Client: The target is S-(hydroxymethyl)glutathione dehydrogenase from Enterobacterales: MHISFNLFLFKKAIEEELNIVEWNPNTEQLGEMRNEILKLNGDEDISEVEKIVFSIYKKPIKQMIFNGLDTSRASSLLAKINALPNKK

The starting antibody Fv is: VH: QVQLQQSGPRLVRPSQTLSLTCAISGDSITDSKYLWSWIRQSPSRGLEWLGRTYYFQQWNNDYAVSVKSRITVNPDTSRNQFTLQLNSVTPEDTALYYCARFNVIDDEIYFDYWGQGTLVTVSS VL: QSALTQPASVSGSPGQSITISCTGTSSDDFYEMLVSWYQQHPDKAPKVLLYDNSKRASGVSSRFSGSKSGNTASLTISGLQAEDQADYHCSSKADDTTQVFGGGTKLTVL

Here is the predicted structure of the unmutated complex.
């Protein structure tokens, strides 16, 4: 199944922010994730983004685990979403 | 107003590296709305998409499976240009090579500007 | 789509309508094939005609129209003119990150 290039870039942004190494979301799931993430204010802990992603994907996700705490905020991902190629 | 101007050698010997340059005017290579692509054309295979480079957070590359082991596409932001390198060429790599700009604005995808073409002959 | 199949040639007389097909090989029903079409005159680079199956690029005559049914996209040229004699290529995504072209169709007018 092929996804749009805009959603492909969004998928890449999630993979980077959540350290995902293997998953296969479809267009509908990615679209729903983006819509729910865009509702965030940006100061939330990254775990709030993970909750959204996991609740929509509903399958195991393989993540790369680093030694140390992930202190990322939702604003980092929101900045990447806002950089997606869109007509203005 | 956007123009893609190609340059590079037209004759390459088997086993050598084919190297072409595409210079961009009227636009910036770092514009994230566009993907900078190489395409070739031969009588036997028609148009063949080879690969691309683009900037989104960092520089990215995508390559056709058929050439993935031999191809490199590199940006040069200081000269506003990008290059094709194709290693270990054979006579089957003889083709008319194009660079092209690939539009992705709002997922409306198509090649909107093309270079003039460079006929590269790989002589045995 | 890993491959796109076009007829090698089509022909028509001035004033006729002709249709060029572009058929994907995907067996997957879960995604929509989106095709762009290019016209190429001899010794010239291709020029985009249509994208997203049916949307015309800027400056392209309304004589060029497109449609899709299943895995087959179609380019229709109405009111065929001598200047339409050219090669026509379709392109679509091959996967999430790559593109593919059809083999091309040579249109002969008359």
């Amino acid at each position: 199944m092929h996804i749009s290039f805009n959603l492909f870039l969004f998928k890449k942004a999630i993979e980077e922010e959540l350290n995902i190494v293997e998953w296969n979301p479809n267009t509908e799931q990615l679209g729903e994730m983006r819509n729910e993430i865009l509702k965030l204010n940006g100061d939330e802990d990254i775990s709030e983004v993970e909750k959204i992603v996991f609740s929509i994907y509903k399958k195991p996700i393989k993540q790369m685990i680093f030694n140390g705490l992930d202190t990322s905020r939702a604003s980092s991902l929101l900045a990447k979403i806002n950089a997606l190629p869109n007509k203005k | 107003q956007v123009q893609l101007q190609q340059s590079g050698p037209r004759l390459v010997r088997p086993s050598q590296t084919l190297s072409l340059t595409c210079a961009i005017s009227g636009d910036s290579i770092t514009d994230s709305k566009y993907l900078w692509s190489w395409i070739r054309q031969s009588p036997s295979r028609g148009l063949e998409w080879l690969g691309r480079t683009y900037y989104f957070q960092q520089w990215n590359n995508d390559y056709a499976v058929s050439v993935k082991s031999r191809i490199t596409v590199n940006p040069d932001t200081s000269r506003n240009q990008f290059t094709l390198q194709l290693n270990s060429v054979t006579p089957e790599d003889t083709a008319l090579y194009y660079c092209a700009r690939f539009n992705v604005i709002d997922d409306e995808i198509y090649f909107d500007y093309w270079g003039q073409g460079t006929l590269v002959t790989v002589s045995s | 789509q890993s491959a796109l199949t076009q007829p090698a040639s089509v022909s028509g007389s001035p004033g006729q309508s002709i249709t060029i097909s572009c058929t994907g090989t995907s067996s997957d029903d879960f995604y929509e094939m989106l095709v762009s079409w290019y016209q190429q005159h001899p010794d010239k680079a291709p020029k985009v005609l249509l994208y997203d199956n049916s949307k015309r690029a800027s400056g392209v005559s309304s004589r060029f129209s497109g449609s899709k049914s299943g895995n087959t996209a179609s380019l229709t040229i109405s009111g065929l003119q001598a200047e339409d004699q050219a090669d026509y290529h379709c392109s679509s995504k091959a996967d999430d990150t790559t593109q593919v072209f059809g083999g091309g169709t040579k249109l002969t007018v008359l």

Consultant: Every structure and binding outcome discussed here is a computational prediction, not a measurement.

Client: The first round changes H:Ile109 to Glu, numbering sequentially along each chain (H: heavy, L: light, target unprefixed). The isoleucine has no steady target contact. Should this variant bind worse than the start?

Consultant: No, it is predicted to bind better, and it becomes the baseline. The glutamate, in CDR-H3, hydrogen-bonds to the backbone of Phe5. That probably explains the gain, since a carboxylate can accept a bond from a backbone NH and a hydrocarbon cannot.

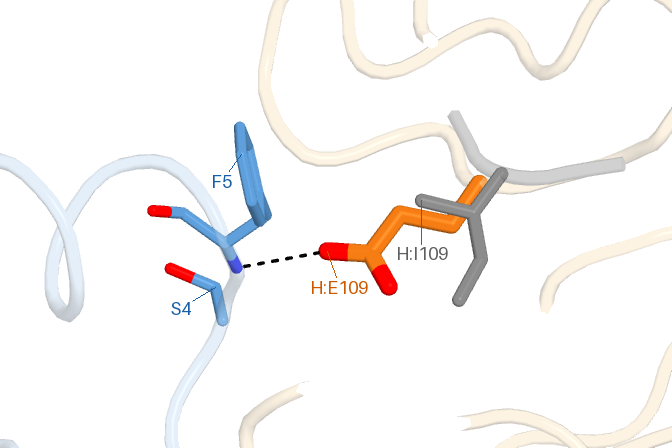
H:Ile109 to Glu beside Ser4 and Phe5, with the old side chain gray, the new one orange and target residues blue. Here and below, any dashes link polar atoms that lie close in one sampled model; the text goes by what most predictions agree on, which may be fewer bonds.

Client: What verdict would you give H:Glu109 to Arg with L:Glu32 to Arg? The first glutamate holds the Phe5 backbone; the second, in CDR-L1, has no lasting contact.

Consultant: Unfavourable; predicted binding falls sharply. No reliable bound arrangement emerges, so there are no contacts to read. Arginine cannot replace glutamate as an acceptor, but either charge reversal could be responsible.

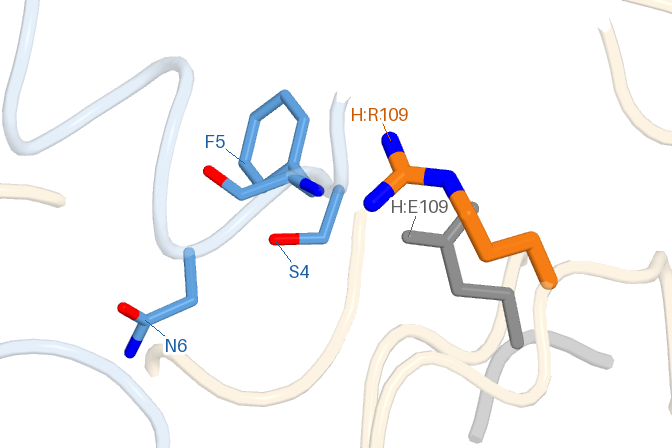
H:Glu109 to Arg, with Ser4, Phe5 and Asn6.

Client: Next come H:Gln58 to Arg and H:Ile105 to Leu. The CDR-H2 glutamine has no regular target partner, while the CDR-H3 isoleucine rests against Lys87. Is this predicted to be the better binder?

Consultant: Yes, predicted better, and both edits join the baseline. H:Arg58 forms a salt bridge with Glu16, H:Leu105 lies against Pro85 and Asn86, and H:Asp106 regains a backbone bond to Pro85. Charge pairing, loop fit or both may help.

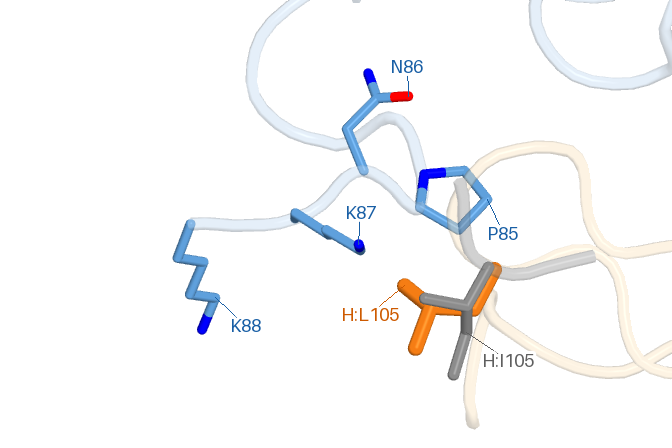
H:Ile105 to Leu beside the stretch from Pro85 to Lys88.

Client: H:Arg52 in CDR-H2 leans on Phe5. What does H:Arg52 to Lys do to affinity?

Consultant: It leaves predicted affinity about level, so the baseline stands. Lysine also reaches Phe5, suggesting that either long, positive side chain serves.

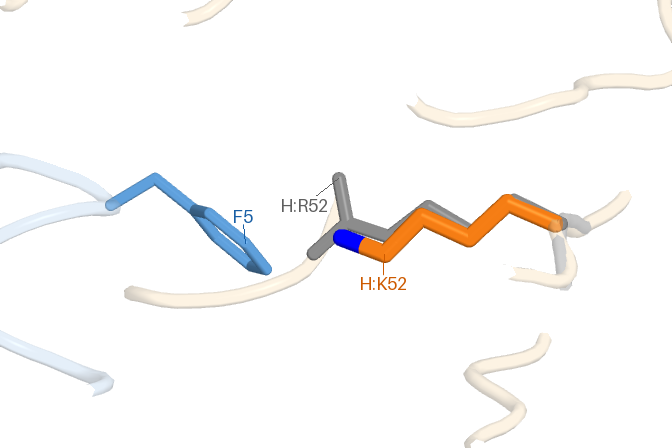
H:Arg52 to Lys next to Phe5.

Client: Suppose a round makes H:Asp107 to His and L:Ala94 to Ser. The aspartate hydrogen-bonds to Ser4 and Asn6, and the alanine's backbone to His2. Would that be an upgrade?

Consultant: No, a large predicted downgrade. L:Ser94 keeps the backbone bond, but H:His107 loses hold of the target, and its CDR-H3 neighbours lose bonds to Asn6 and Pro85. Removing the small, acidic acceptor is the likelier cause, though neither edit is isolated.

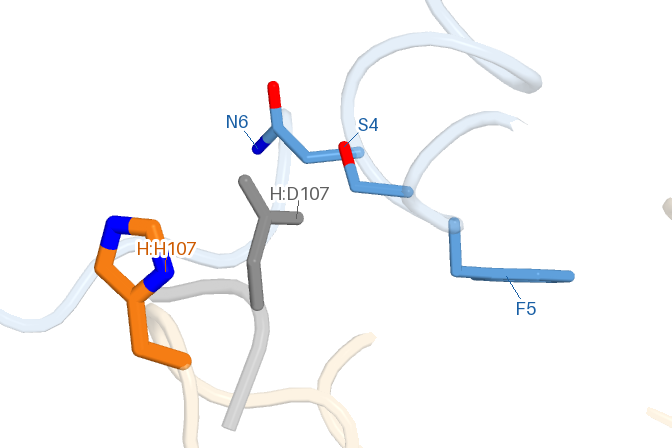
H:Asp107 to His, with Ser4, Phe5 and Asn6.

Client: How would you judge H:Lys33 to Ser with L:Phe30 to Asp? The CDR-H1 lysine touches Pro85; the CDR-L1 phenylalanine has no consistent contact in the baseline.

Consultant: Favourably; computed binding goes up, and both edits carry forward. H:Ser33 only grazes Pro85 and L:Asp30 finds no steady partner. H:Tyr54 gains contact with Leu9, but the contacts don't clearly explain the improvement.

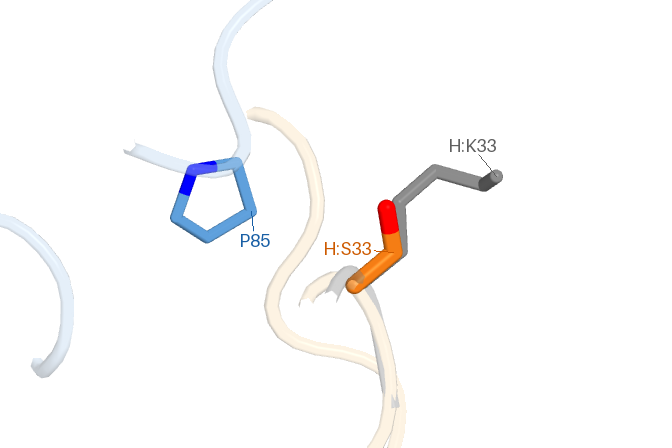
H:Lys33 to Ser near Pro85.

Client: L:Asp96 in CDR-L3 bonds to the Ile3 backbone and sits against Phe8. Is L:Asp96 to Asn predicted to bind better?

Consultant: No, predicted comparable, and aspartate stays. Asparagine makes the same contacts, so shape and hydrogen bonding seem to matter more here than charge.

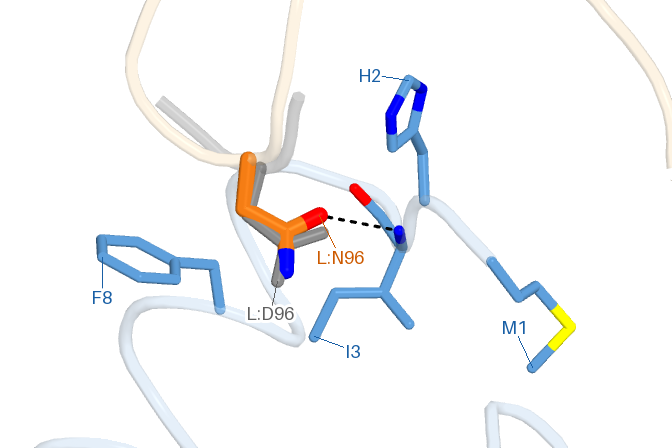
L:Asp96 to Asn among Met1, His2, Ile3 and Phe8.

Client: What do H:Val104 to Pro and L:Thr97 to Asp do to affinity? The valine touches Phe5 and Pro85 and bonds through its backbone to Asn6; the threonine meets Phe8.

Consultant: They greatly reduce predicted affinity. The binder shifts, H:Pro104 keeps only Phe5, and L:Asp97 lies against Phe5 and Phe8. Proline lacks a backbone NH and constrains the loop, while a carboxylate suits aromatic faces poorly, so either could hurt.

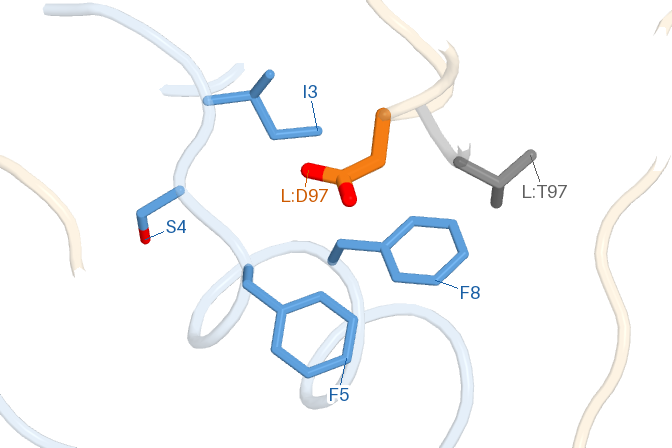
L:Thr97 to Asp, with Ile3, Ser4, Phe5 and Phe8.

Client: Take H:Glu109 to Ile, replacing the side chain that bonds to the Phe5 backbone. Is that an upgrade on this baseline?

Consultant: No, a modelled downgrade. Isoleucine again makes no steady contact, and H:Val104 loses its bond to Asn6. H:Asp107 picks up the Phe5 backbone, apparently without making up for the glutamate.

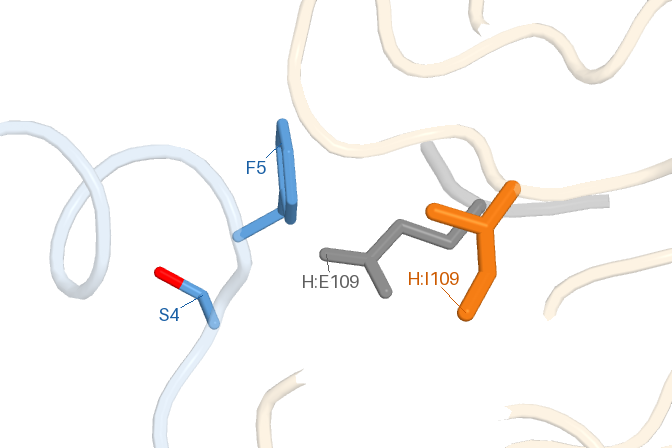
H:Glu109 to Ile beside Ser4 and Phe5.

Client: What is your verdict on L:Asp96 to Tyr, where aspartate engages the Ile3 backbone and Phe8?

Consultant: Unfavourable; expected binding goes down. Tyrosine rests on Ile3 but loses both the hydrogen bond and Phe8. Since asparagine is tolerated, the ring's bulk is a likelier problem than the missing charge.

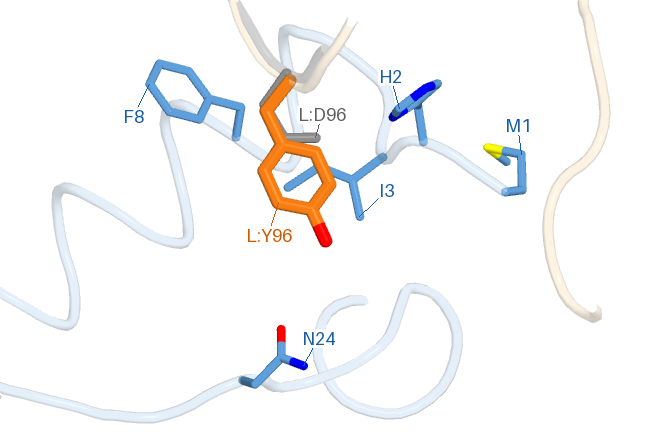
L:Asp96 to Tyr, with Met1, His2, Ile3, Phe8 and Asn24.

Client: Its neighbour L:Asp95 only brushes His2. Does L:Asp95 to Gln give a better binder?

Consultant: No, predicted worse. Glutamine just skims Ile3, while L:Asp96 loses its Ile3 bond and H:Asp107 loosens on Asn6. The effect looks indirect, perhaps through loop shape.

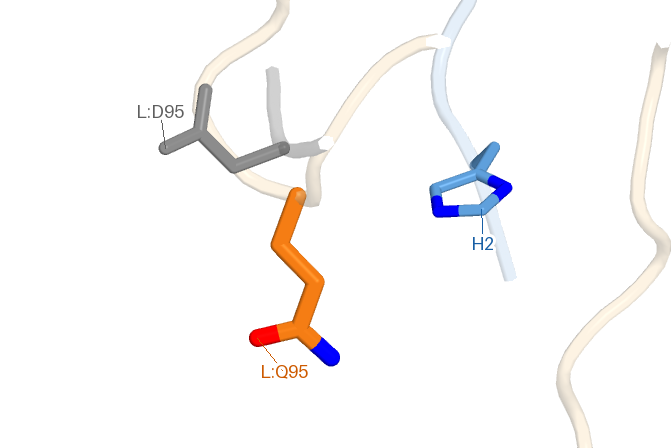
L:Asp95 to Gln near His2.

Client: L:Lys93, also in CDR-L3, lies against His2. How does L:Lys93 to Gln affect affinity?

Consultant: It reduces computed affinity. Glutamine keeps His2 and adds a bond to the Ile3 backbone, but CDR-H3 loses its backbone bonds to Asn6 and Pro85. Those losses may outweigh the local gain.

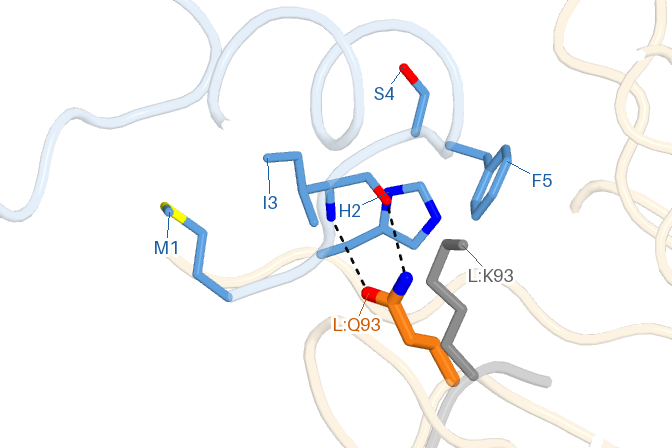
L:Lys93 to Gln beside the stretch from Met1 to Phe5.

Client: Suppose H:Tyr54 to Trp comes with H:Asp106 to Tyr. H:Tyr54 contacts Phe5 and Leu9, and H:Asp106 bonds to the backbones of Pro85 and Lys87. An upgrade?

Consultant: No, a steep predicted downgrade. H:Trp54 keeps both partners, but H:Tyr106 loses those bonds and scarcely reaches Asn86. The salt bridge to Glu16 also goes. Either larger side chain might disturb the fit.

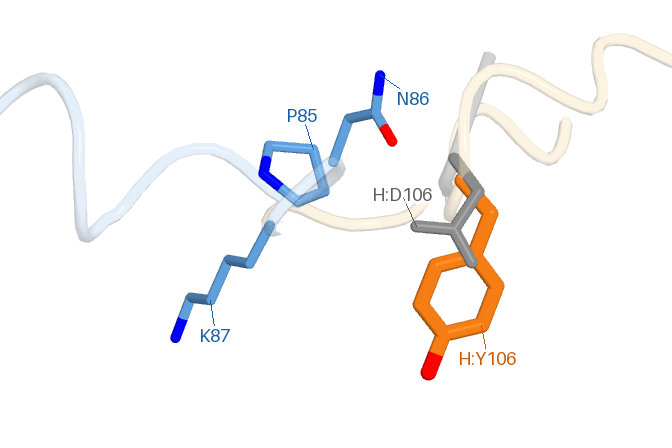
H:Asp106 to Tyr, with Pro85, Asn86 and Lys87.

Client: How do you rate H:Val104 to Leu with H:Glu109 to Lys? The valine engages Phe5, Asn6 and Pro85, and the glutamate the Phe5 backbone.

Consultant: Very unfavourably; modelled binding drops far below the baseline. The binder repositions, with H:Leu104 against Asn6, Phe8 and Leu9 and H:Lys109 unengaged. H:Leu35 and H:Tyr54 leave Phe5. This fits a preference for glutamate, although leucine's extra bulk may contribute.

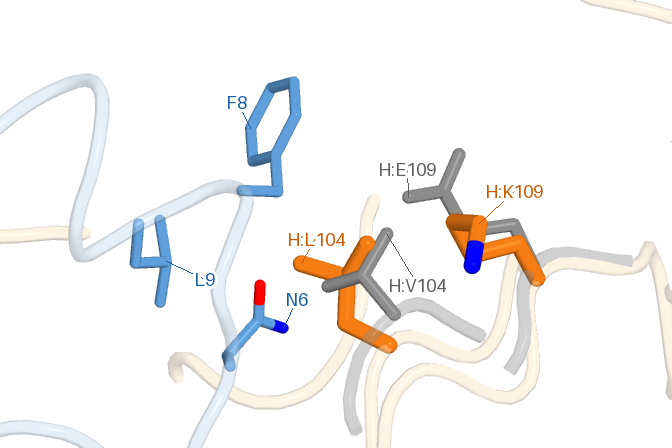
H:Val104 to Leu and H:Glu109 to Lys near Asn6, Phe8 and Leu9, with the old binder overlaid on the new pose.

Client: L:Thr97 touches Phe8. Is L:Thr97 to Ile predicted to improve binding?

Consultant: No, predicted worse. Isoleucine still meets Phe8, while H:Asp107 loses part of its hold on Asn6. The local contacts don't explain why a greasier side chain fares worse.

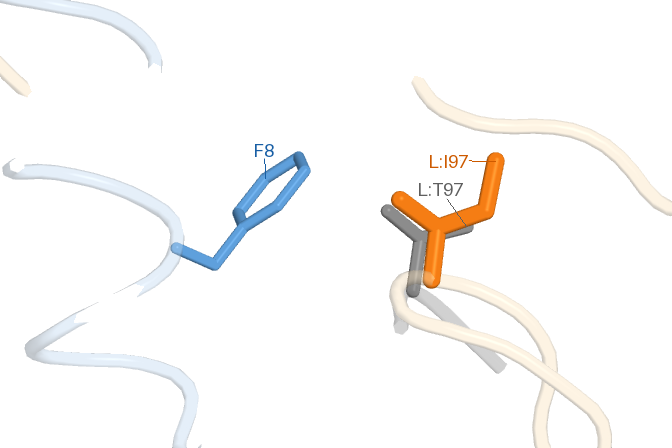
L:Thr97 to Ile next to Phe8.

Client: Which design ranks best overall?

Consultant: The one carrying H:Lys33 to Ser, H:Gln58 to Arg, H:Ile105 to Leu, H:Ile109 to Glu and L:Phe30 to Asp. It has a confidently modelled interface and is predicted to bind far better than the start: VH: QVQLQQSGPRLVRPSQTLSLTCAISGDSITDSSYLWSWIRQSPSRGLEWLGRTYYFQRWNNDYAVSVKSRITVNPDTSRNQFTLQLNSVTPEDTALYYCARFNVLDDEEYFDYWGQGTLVTVSS VL: QSALTQPASVSGSPGQSITISCTGTSSDDDYEMLVSWYQQHPDKAPKVLLYDNSKRASGVSSRFSGSKSGNTASLTISGLQAEDQADYHCSSKADDTTQVFGGGTKLTVL

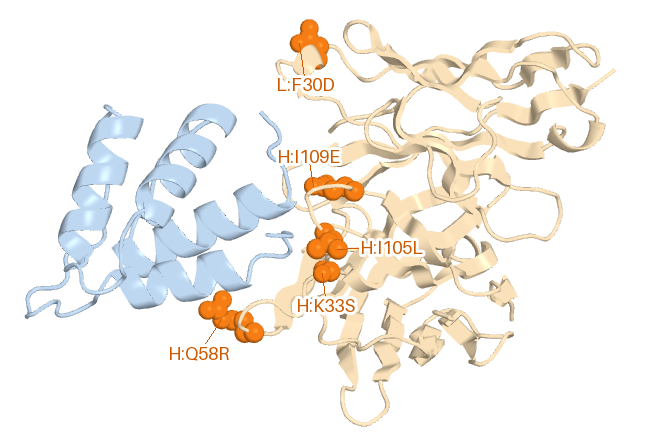
The whole final complex, with the target pale blue, the binder pale orange and side chains that differ from the start as orange spheres.

Client: What does this target want from a binder?

Consultant: The predictions favor hydrogen-bond acceptors along its N-terminal stretch: H:Glu109 for the Phe5 backbone, H:Asp107 for Ser4 and Asn6, and aspartate or asparagine at L:96 for Ile3. Of the retained edits, only H:Glu109 shows a benefit on its own.

Nonpolar contact comes from H:Leu35, H:Tyr54, H:Phe56 and H:Val104 around Phe5 and Leu9, with L:Thr97 against Phe8. H:Leu105 and H:Asp106 hold the loop from Pro85 to Lys87, and H:Arg58 pairs with Glu16.

The predictions also favor keeping L:Lys93 and L:Asp95, and avoiding tyrosine at L:96 and isoleucine at L:97 or H:109. On the weaker evidence of paired edits, they discourage positive charge at H:109, proline or leucine at H:104, and rings in place of H:Asp106 or H:Asp107.